Q: The target is isoamylase from Amycolatopsis, possibly a single domain of it: MIKICQGRDGNGAKRIVFSLPADEPPGRVSVVGSFNDWTPGQHDLQPRTTGRRSATVEVAAGVTVRFRYLGEDGHWFDDPDDPGALDRVNGTPG

The starting minibinder is: SISREDRRFAMRDALRILEKLQRGEITRAQFLTRIDALLTAMFSPRDQRERWRILRREGGPEFARALN

Folding the sequences together gives this model.
Amino acid sequence: MIKICQGRDGNGAKRIVFSLPADEPPGRVSVVGSFNDWTPGQHDLQPRTTGRRSATVEVAAGVTVRFRYLGEDGHWFDDPDDPGALDRVNGTPG
Amino acid sequence: SISREDRRFAMRDALRILEKLQRGEITRAQFLTRIDALLTAMFSPRDQRERWRILRREGGPEFARALN
């Protein structure tokens, strides 16, 4: 599940929330993409009180975001609700 | 699937990572790890040759040297 919200500063930045079920897949999951220079382990999804896990990144408006998830077993996978990429993050749905 | 826009997006990110290597901000091992993550995310796992061909063709001689 991908959720896009207004950024904290109100300067056009957006927050992207990456959320998965806590145990699907089991084990640690990183979100890896353009926002962290494709660096595994930099944005690990953390457990939340909702019973899900999530990570939040902030991006400038107008920036195209690409990402995938990386599981603890080395398996790369797409978000079930948004396979492959967000096209734009500036308030124009892609 | 991979579009022309996705290829351009991937190349921009790849060149940014190369710039960090050239500035000494990351090691060659870190560079290769990030490039592999980028390619795996943007291309199917089945077509390894297409992944490397795009980077070598469009990244220029500096990129090709960093890959070797």
């Amino acid at each position: 599940m991908i959720k896009i919200c207004q950024g904290r500063d109100g300067n056009g930045a957006k927050r992207i929330v990456f959320s998965l079920p806590a145990d699907e897949p089991p084990g640690r999951v990183s979100v890896v993409g353009s926002f962290n220079d494709w660096t595994p382990g930099q944005h690990d999804l953390q457990p939340r009180t909702t019973g899900r896990r999530s990570a939040t990144v902030e991006v400038a408006a107008g920036v195209t975001v690409r990402f995938r998830y990386l599981g603890e077993d080395g398996h790369w996978f797409d978000d079930p609700d948004d396979p492959g990429a967000l096209d734009r993050v500036n308030g124009t749905p892609g | 699937s991979i579009s022309r826009e996705d290829r351009r997006f991937a190349m921009r990110d790849a060149l940014r990572i190369l710039e960090k290597l050239q500035r000494g901000e990351i090691t060659r091992a870190q560079f290769l790890t990030r490039i592999d993550a980028l390619l795996t995310a943007m291309f199917s796992p089945r077509d390894q040759r297409e992944r490397w061909r795009i980077l070598r063709r469009e990244g220029g001689p500096e990129f090709a040297r960093a890959l070797n």

A: Every structure and outcome here is a prediction, with no experimental measurement behind it.

Q: Does binding rise after the binder mutations F9G, D13F and R34Y?

A: No, it is predicted to fall. Helix 1 loses one aromatic ring and gains another, while helix 2 trades a positive charge for tyrosine. Neither design can be placed reliably on the target, so contacts offer no explanation. The starting design remains the reference, the best so far, on which the next round builds.

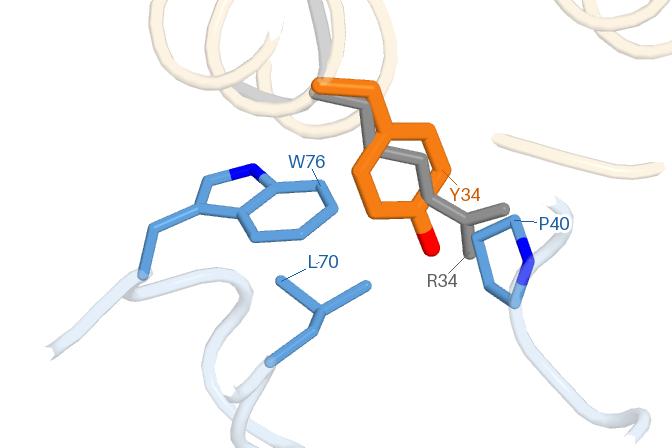
R34Y near target P40, L70 and W76, with the old binder overlaid on the new pose (old side chain gray, new orange, target residues blue). Dashes in these pictures mark polar contacts in a single prediction; the description keeps to bonds found in a majority of the models.

Q: I wonder how R12K and A41S affect recognition of the target.

A: Predicted recognition suffers. Lysine keeps the charge in helix 1 and serine adds a hydroxyl to helix 2, but the docking stays uncertain and the cause is unclear.

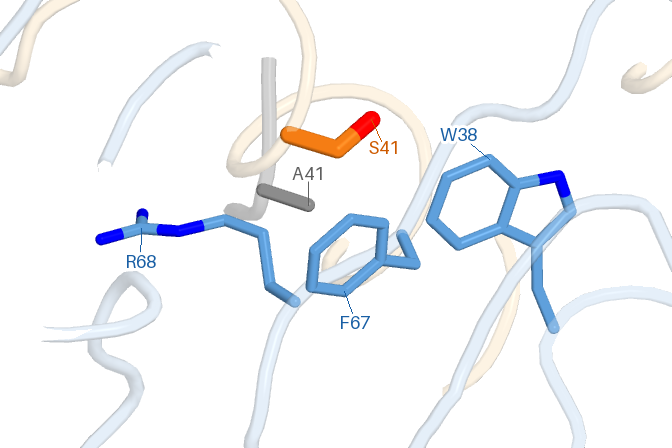
A41S with target W38, F67 and R68.

Q: If we introduce A37G and L38T, should the binder improve?

A: No, expect a decline. Glycine and threonine favor helices less than the residues they replace, so helix 2 may be less stable. There is no dependable interface to inspect.

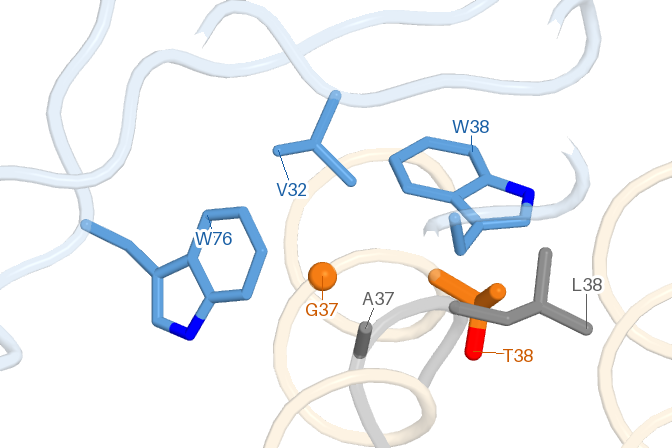
A37G and L38T with target V32, W38 and W76.

Q: What is the impact of D13L and R34F on binding strength?

A: Computed binding strength decreases. Charged residues in helices 1 and 2 become hydrophobic, yet the binder still finds no convincing position, leaving the loss unexplained.

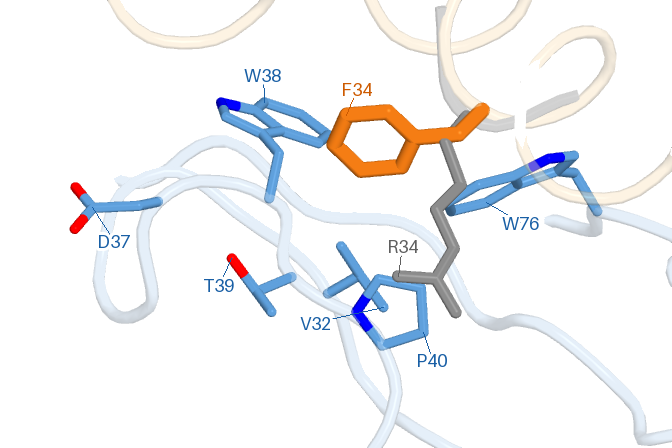
R34F near target W38, T39, P40 and W76, with the old binder overlaid on the new pose.

Q: Determine whether binding rises after D36K and F63M.

A: Yes, it is predicted to rise, and this becomes the reference. The binder now takes a defined position, although neither its K36 in helix 2 nor its M63 in helix 4 consistently touches the target. The charge reversal or the loss of the ring may act indirectly, through the binder's fold.

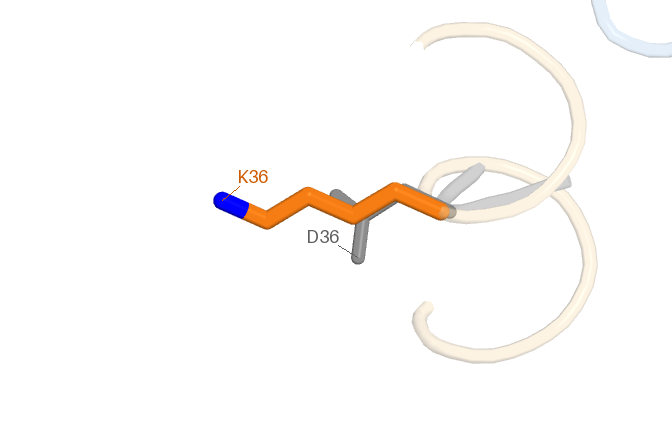
D36K, with no target residue near enough to draw.

Q: How do D6E, D13M and A41E affect recognition?

A: Predicted recognition suffers badly. In the reference, binder D6 forms a salt bridge with target R66, and binder D13 hydrogen-bonds to target W38. Binder A41 nestles against target W38, R68 and W76, where glutamate may be too bulky. The variant loses its defined position, and any of these mutations could contribute.

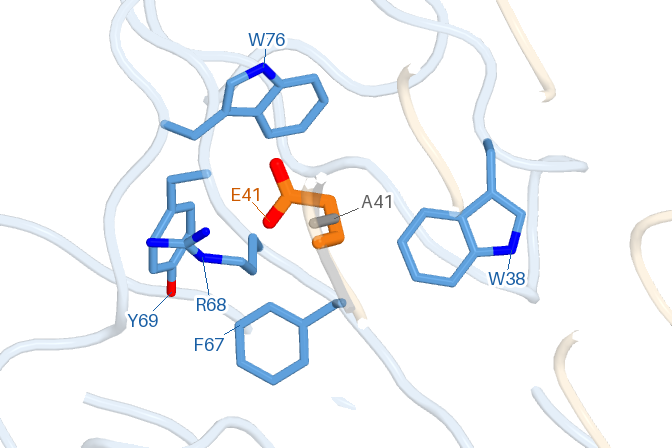
A41E overlaid on the reference pose, near target W38, R68 and W76.

Q: Should we expect improvement from R16I and L38N?

A: No, expect a steep decline. Binder R16 only grazes target D37, whereas binder L38 rests against target W38. Polar asparagine probably suits that tryptophan less well than leucine does, though the variant's placement is too uncertain to confirm it.

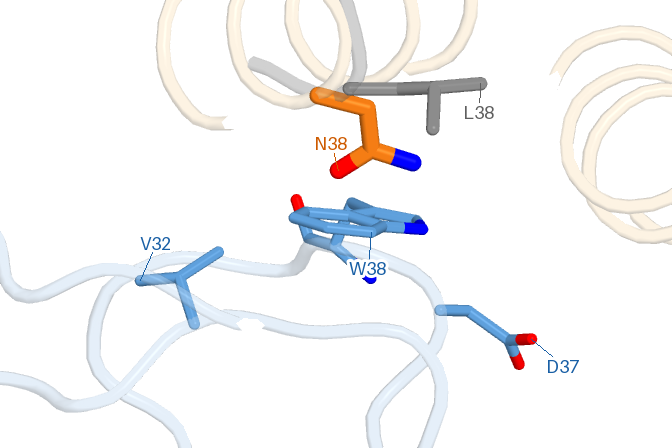
L38N overlaid on the reference pose, near target V32, D37 and W38.

Q: Identify the impact of F9E, L38R and A41R.

A: Modelled binding strength decreases sharply. Binder F9 lies against target S34, T64, V65 and R66, while binder L38 and A41 both meet target W38. Putting charges at all these nonpolar positions plausibly spoils the packing, and no reliable arrangement remains.

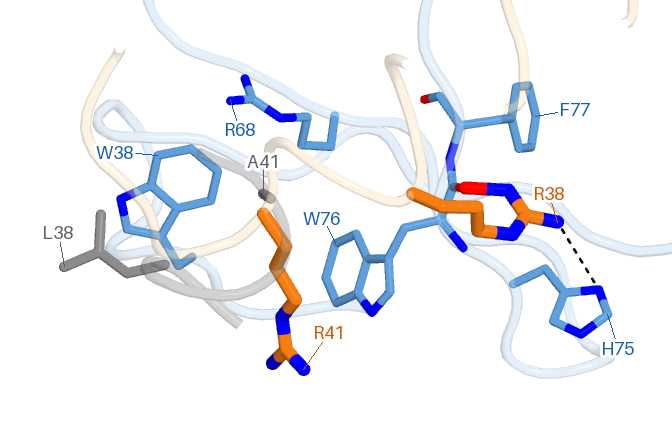
A41R and L38R with target W38, R68 and W76.

Q: Does binding rise with D6L and L38Y?

A: No, predicted binding falls a long way, and the docking becomes uncertain. Leucine cannot keep binder D6's salt bridge to target R66, and tyrosine may be too large for the space binder L38 fills beside target W38.

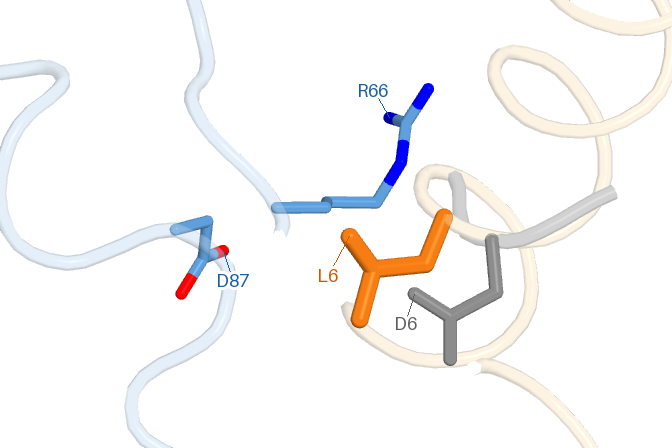
D6L with target R66 and D87.

Q: I wonder what D13S and W52R do to recognition.

A: It suffers greatly in the prediction. Binder D13 touches target S34 and hydrogen-bonds to target W38, which the shorter serine may fail to reach. Binder W52 in helix 3 has no lasting target contact but could support the fold. Without a trustworthy placement for the variant, both explanations stay open.

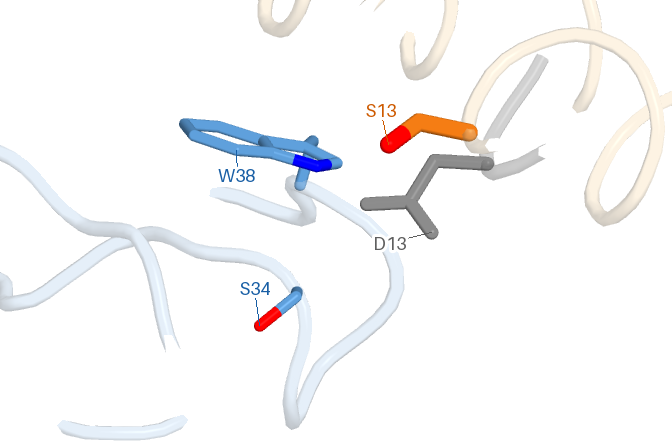
D13S with target S34 and W38.

Q: If we introduce R8E and T40F, should the binder improve?

A: Yes, improvement is expected, and both mutations join the reference. Binder position 8 makes no persistent target contact before or after. Binder T40 already leans on target W76; F40 keeps that contact, and its backbone gains a hydrogen bond to target R68. An aromatic ring may suit the tryptophan better, though this round cannot separate the two mutations.

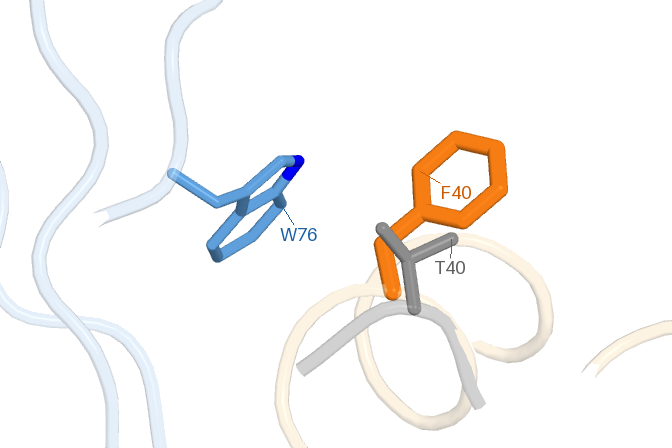
T40F with target W76.

Q: What do D13N, L15R and R16K do to binding strength?

A: Predicted strength decreases greatly, and the binder no longer docks convincingly. Of these helix 1 residues, only D13 steadily engages the target in the current reference, through packing and a hydrogen bond with target W38. Altering it could matter, as could disturbing the fold by replacing binder L15 with a charged residue.

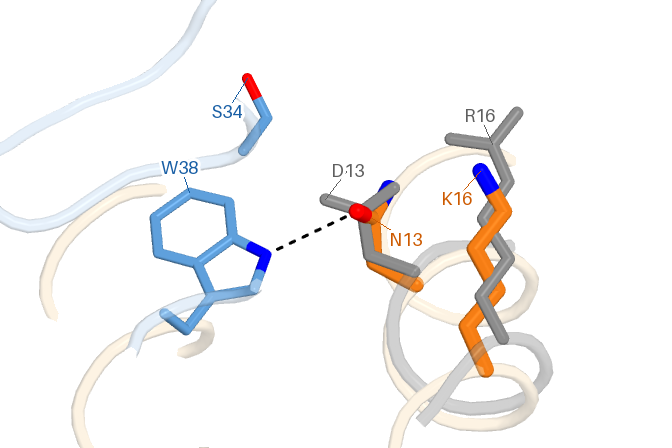
D13N and R16K with target S34 and W38.

Q: Determine whether binding rises after D13N, D47N and R51F.

A: Yes, predicted binding rises substantially, making this the reference. Binder N13 keeps the packing and hydrogen bond with target W38, which suggests that L15R or R16K drove the previous round's loss. In helix 3, binder D47 had no stable target partner, but N47 touches and hydrogen-bonds to target D87. Swapping an acid for an amide plausibly removes repulsion between the aspartates. Binder position 51 stays out of steady contact, while binder T33 newly meets target P40. No single mutation can take the credit.

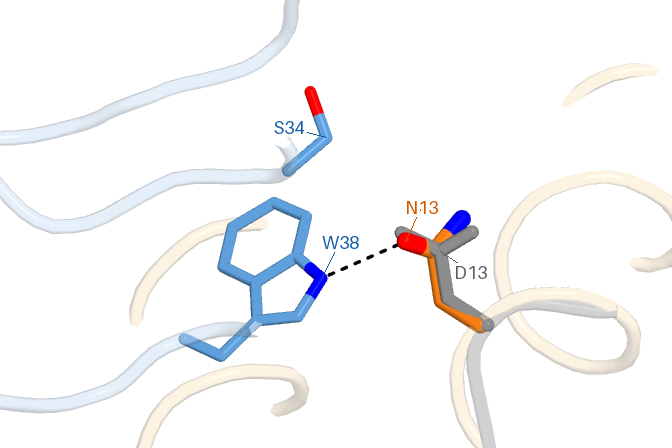
D13N near target S34 and W38, with the old binder overlaid on the new pose.

Q: How does recognition respond to K20H, F43H and N47K?

A: It is predicted to suffer severely. Histidine, being mostly neutral, would weaken binder K20's salt bridge with target D37. Binder F43, in a loop, only brushes target L86 and D87. Lysine at binder position 47 might attract target D87, but may be too long to reproduce asparagine's hydrogen bond. The variant's own contacts cannot be read reliably.

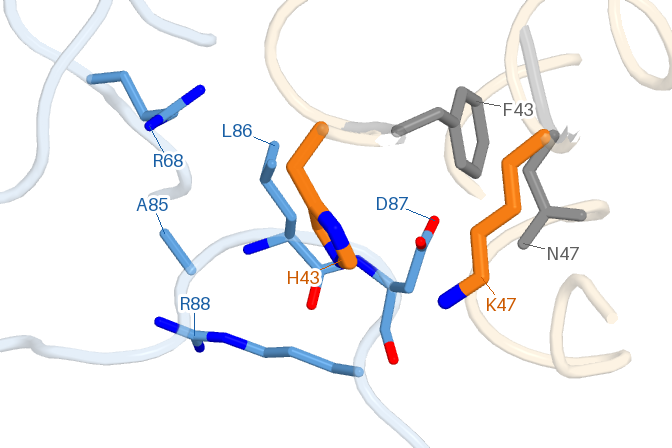
F43H and N47K overlaid on the reference pose, near target L86, D87 and R88.

Q: Should S1N, D6G and M42K improve the binder?

A: No, expect a large decline, with no settled docking. Binder S1 has no regular target contact, but binder D6 pairs with target R66 and hydrogen-bonds to the backbone of target R88. Glycine removes that side chain. Binder M42 lies against target W38 and shares a backbone-to-backbone hydrogen bond with target D87; lysine could keep that bond but may pack poorly.

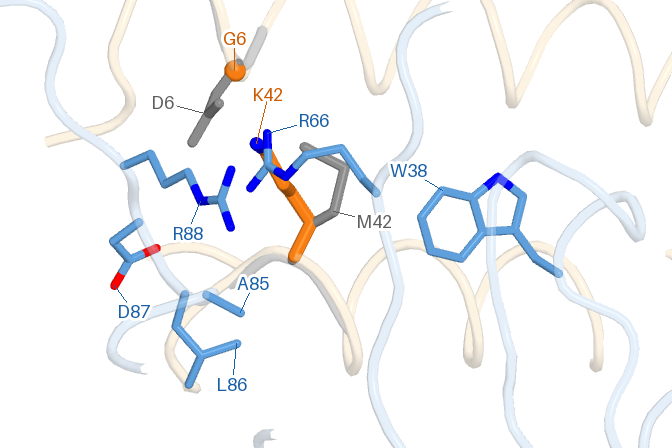
M42K and D6G overlaid on the reference pose, near target W38, R66, D87 and R88.

Q: Identify the impact of L38V, F40Y and F43E.

A: Computed binding strength drops steeply, and the placement becomes unreliable. Valine shortens the side chain meeting target W38, tyrosine adds a hydroxyl to the ring against target W76, and glutamate brings a negative charge near target D87. Looser packing and repulsion are both plausible causes.

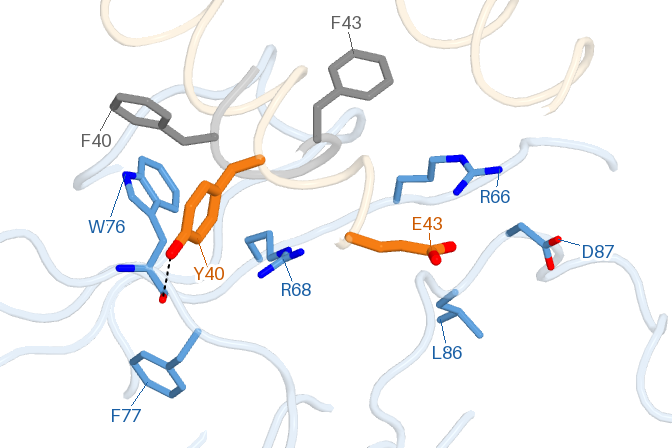
F40Y and F43E with target R68, W76, L86 and D87.

Q: Does binding rise after D6A and F9L?

A: No, it is predicted to fall sharply. Alanine gives up the salt bridge to target R66 and the hydrogen bond to target R88, while leucine lacks the flat ring that covers target S34, T64 and R66. Together they may unseat helix 1, and no clear binding position remains.

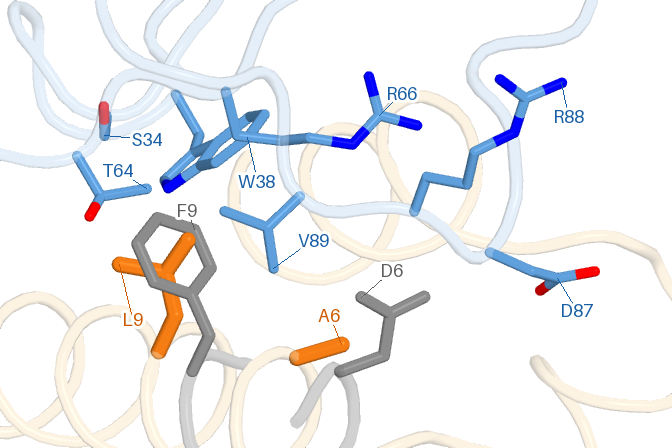
F9L and D6A with target S34, T64, R66 and R88.

Q: Which design is best overall?

A: The reference carrying R8E, D13N, D36K, T40F, D47N, R51F and F63M. It is predicted to bind far better than the start, with a confidently modelled interface: SISREDREFAMRNALRILEKLQRGEITRAQFLTRIKALLFAMFSPRNQREFWRILRREGGPEMARALN

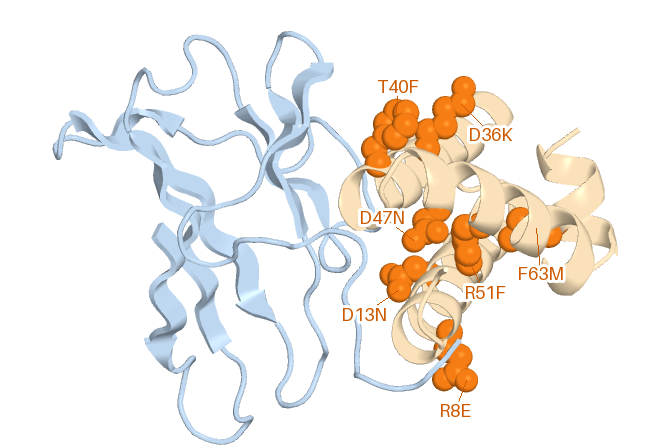
The final complex, with the target pale blue, the binder pale orange and side chains that differ from the start as orange spheres.

Q: What does this target want from a binder?

A: The predictions favor a nonpolar face on helix 2 against target W38 and W76: small alanines at binder positions 37 and 41, leucine at 38, phenylalanine at 40 and methionine at 42. Nearby, binder T33 meets target P40, and binder R34 hydrogen-bonds to target T39.

On helix 1, they favor aspartate at 6 for target R66, an aromatic ring at 9, asparagine or aspartate at 13 to hydrogen-bond with target W38, and lysine at 20 for target D37. Target D87 is served by neutral hydrogen-bonding partners, binder S44 and N47.

They disfavor charged or polar replacements in the nonpolar patch, extra bulk at binder positions 38 and 41, and loss of the salt bridges. Because the mutations all come in groups, each preference remains an inference.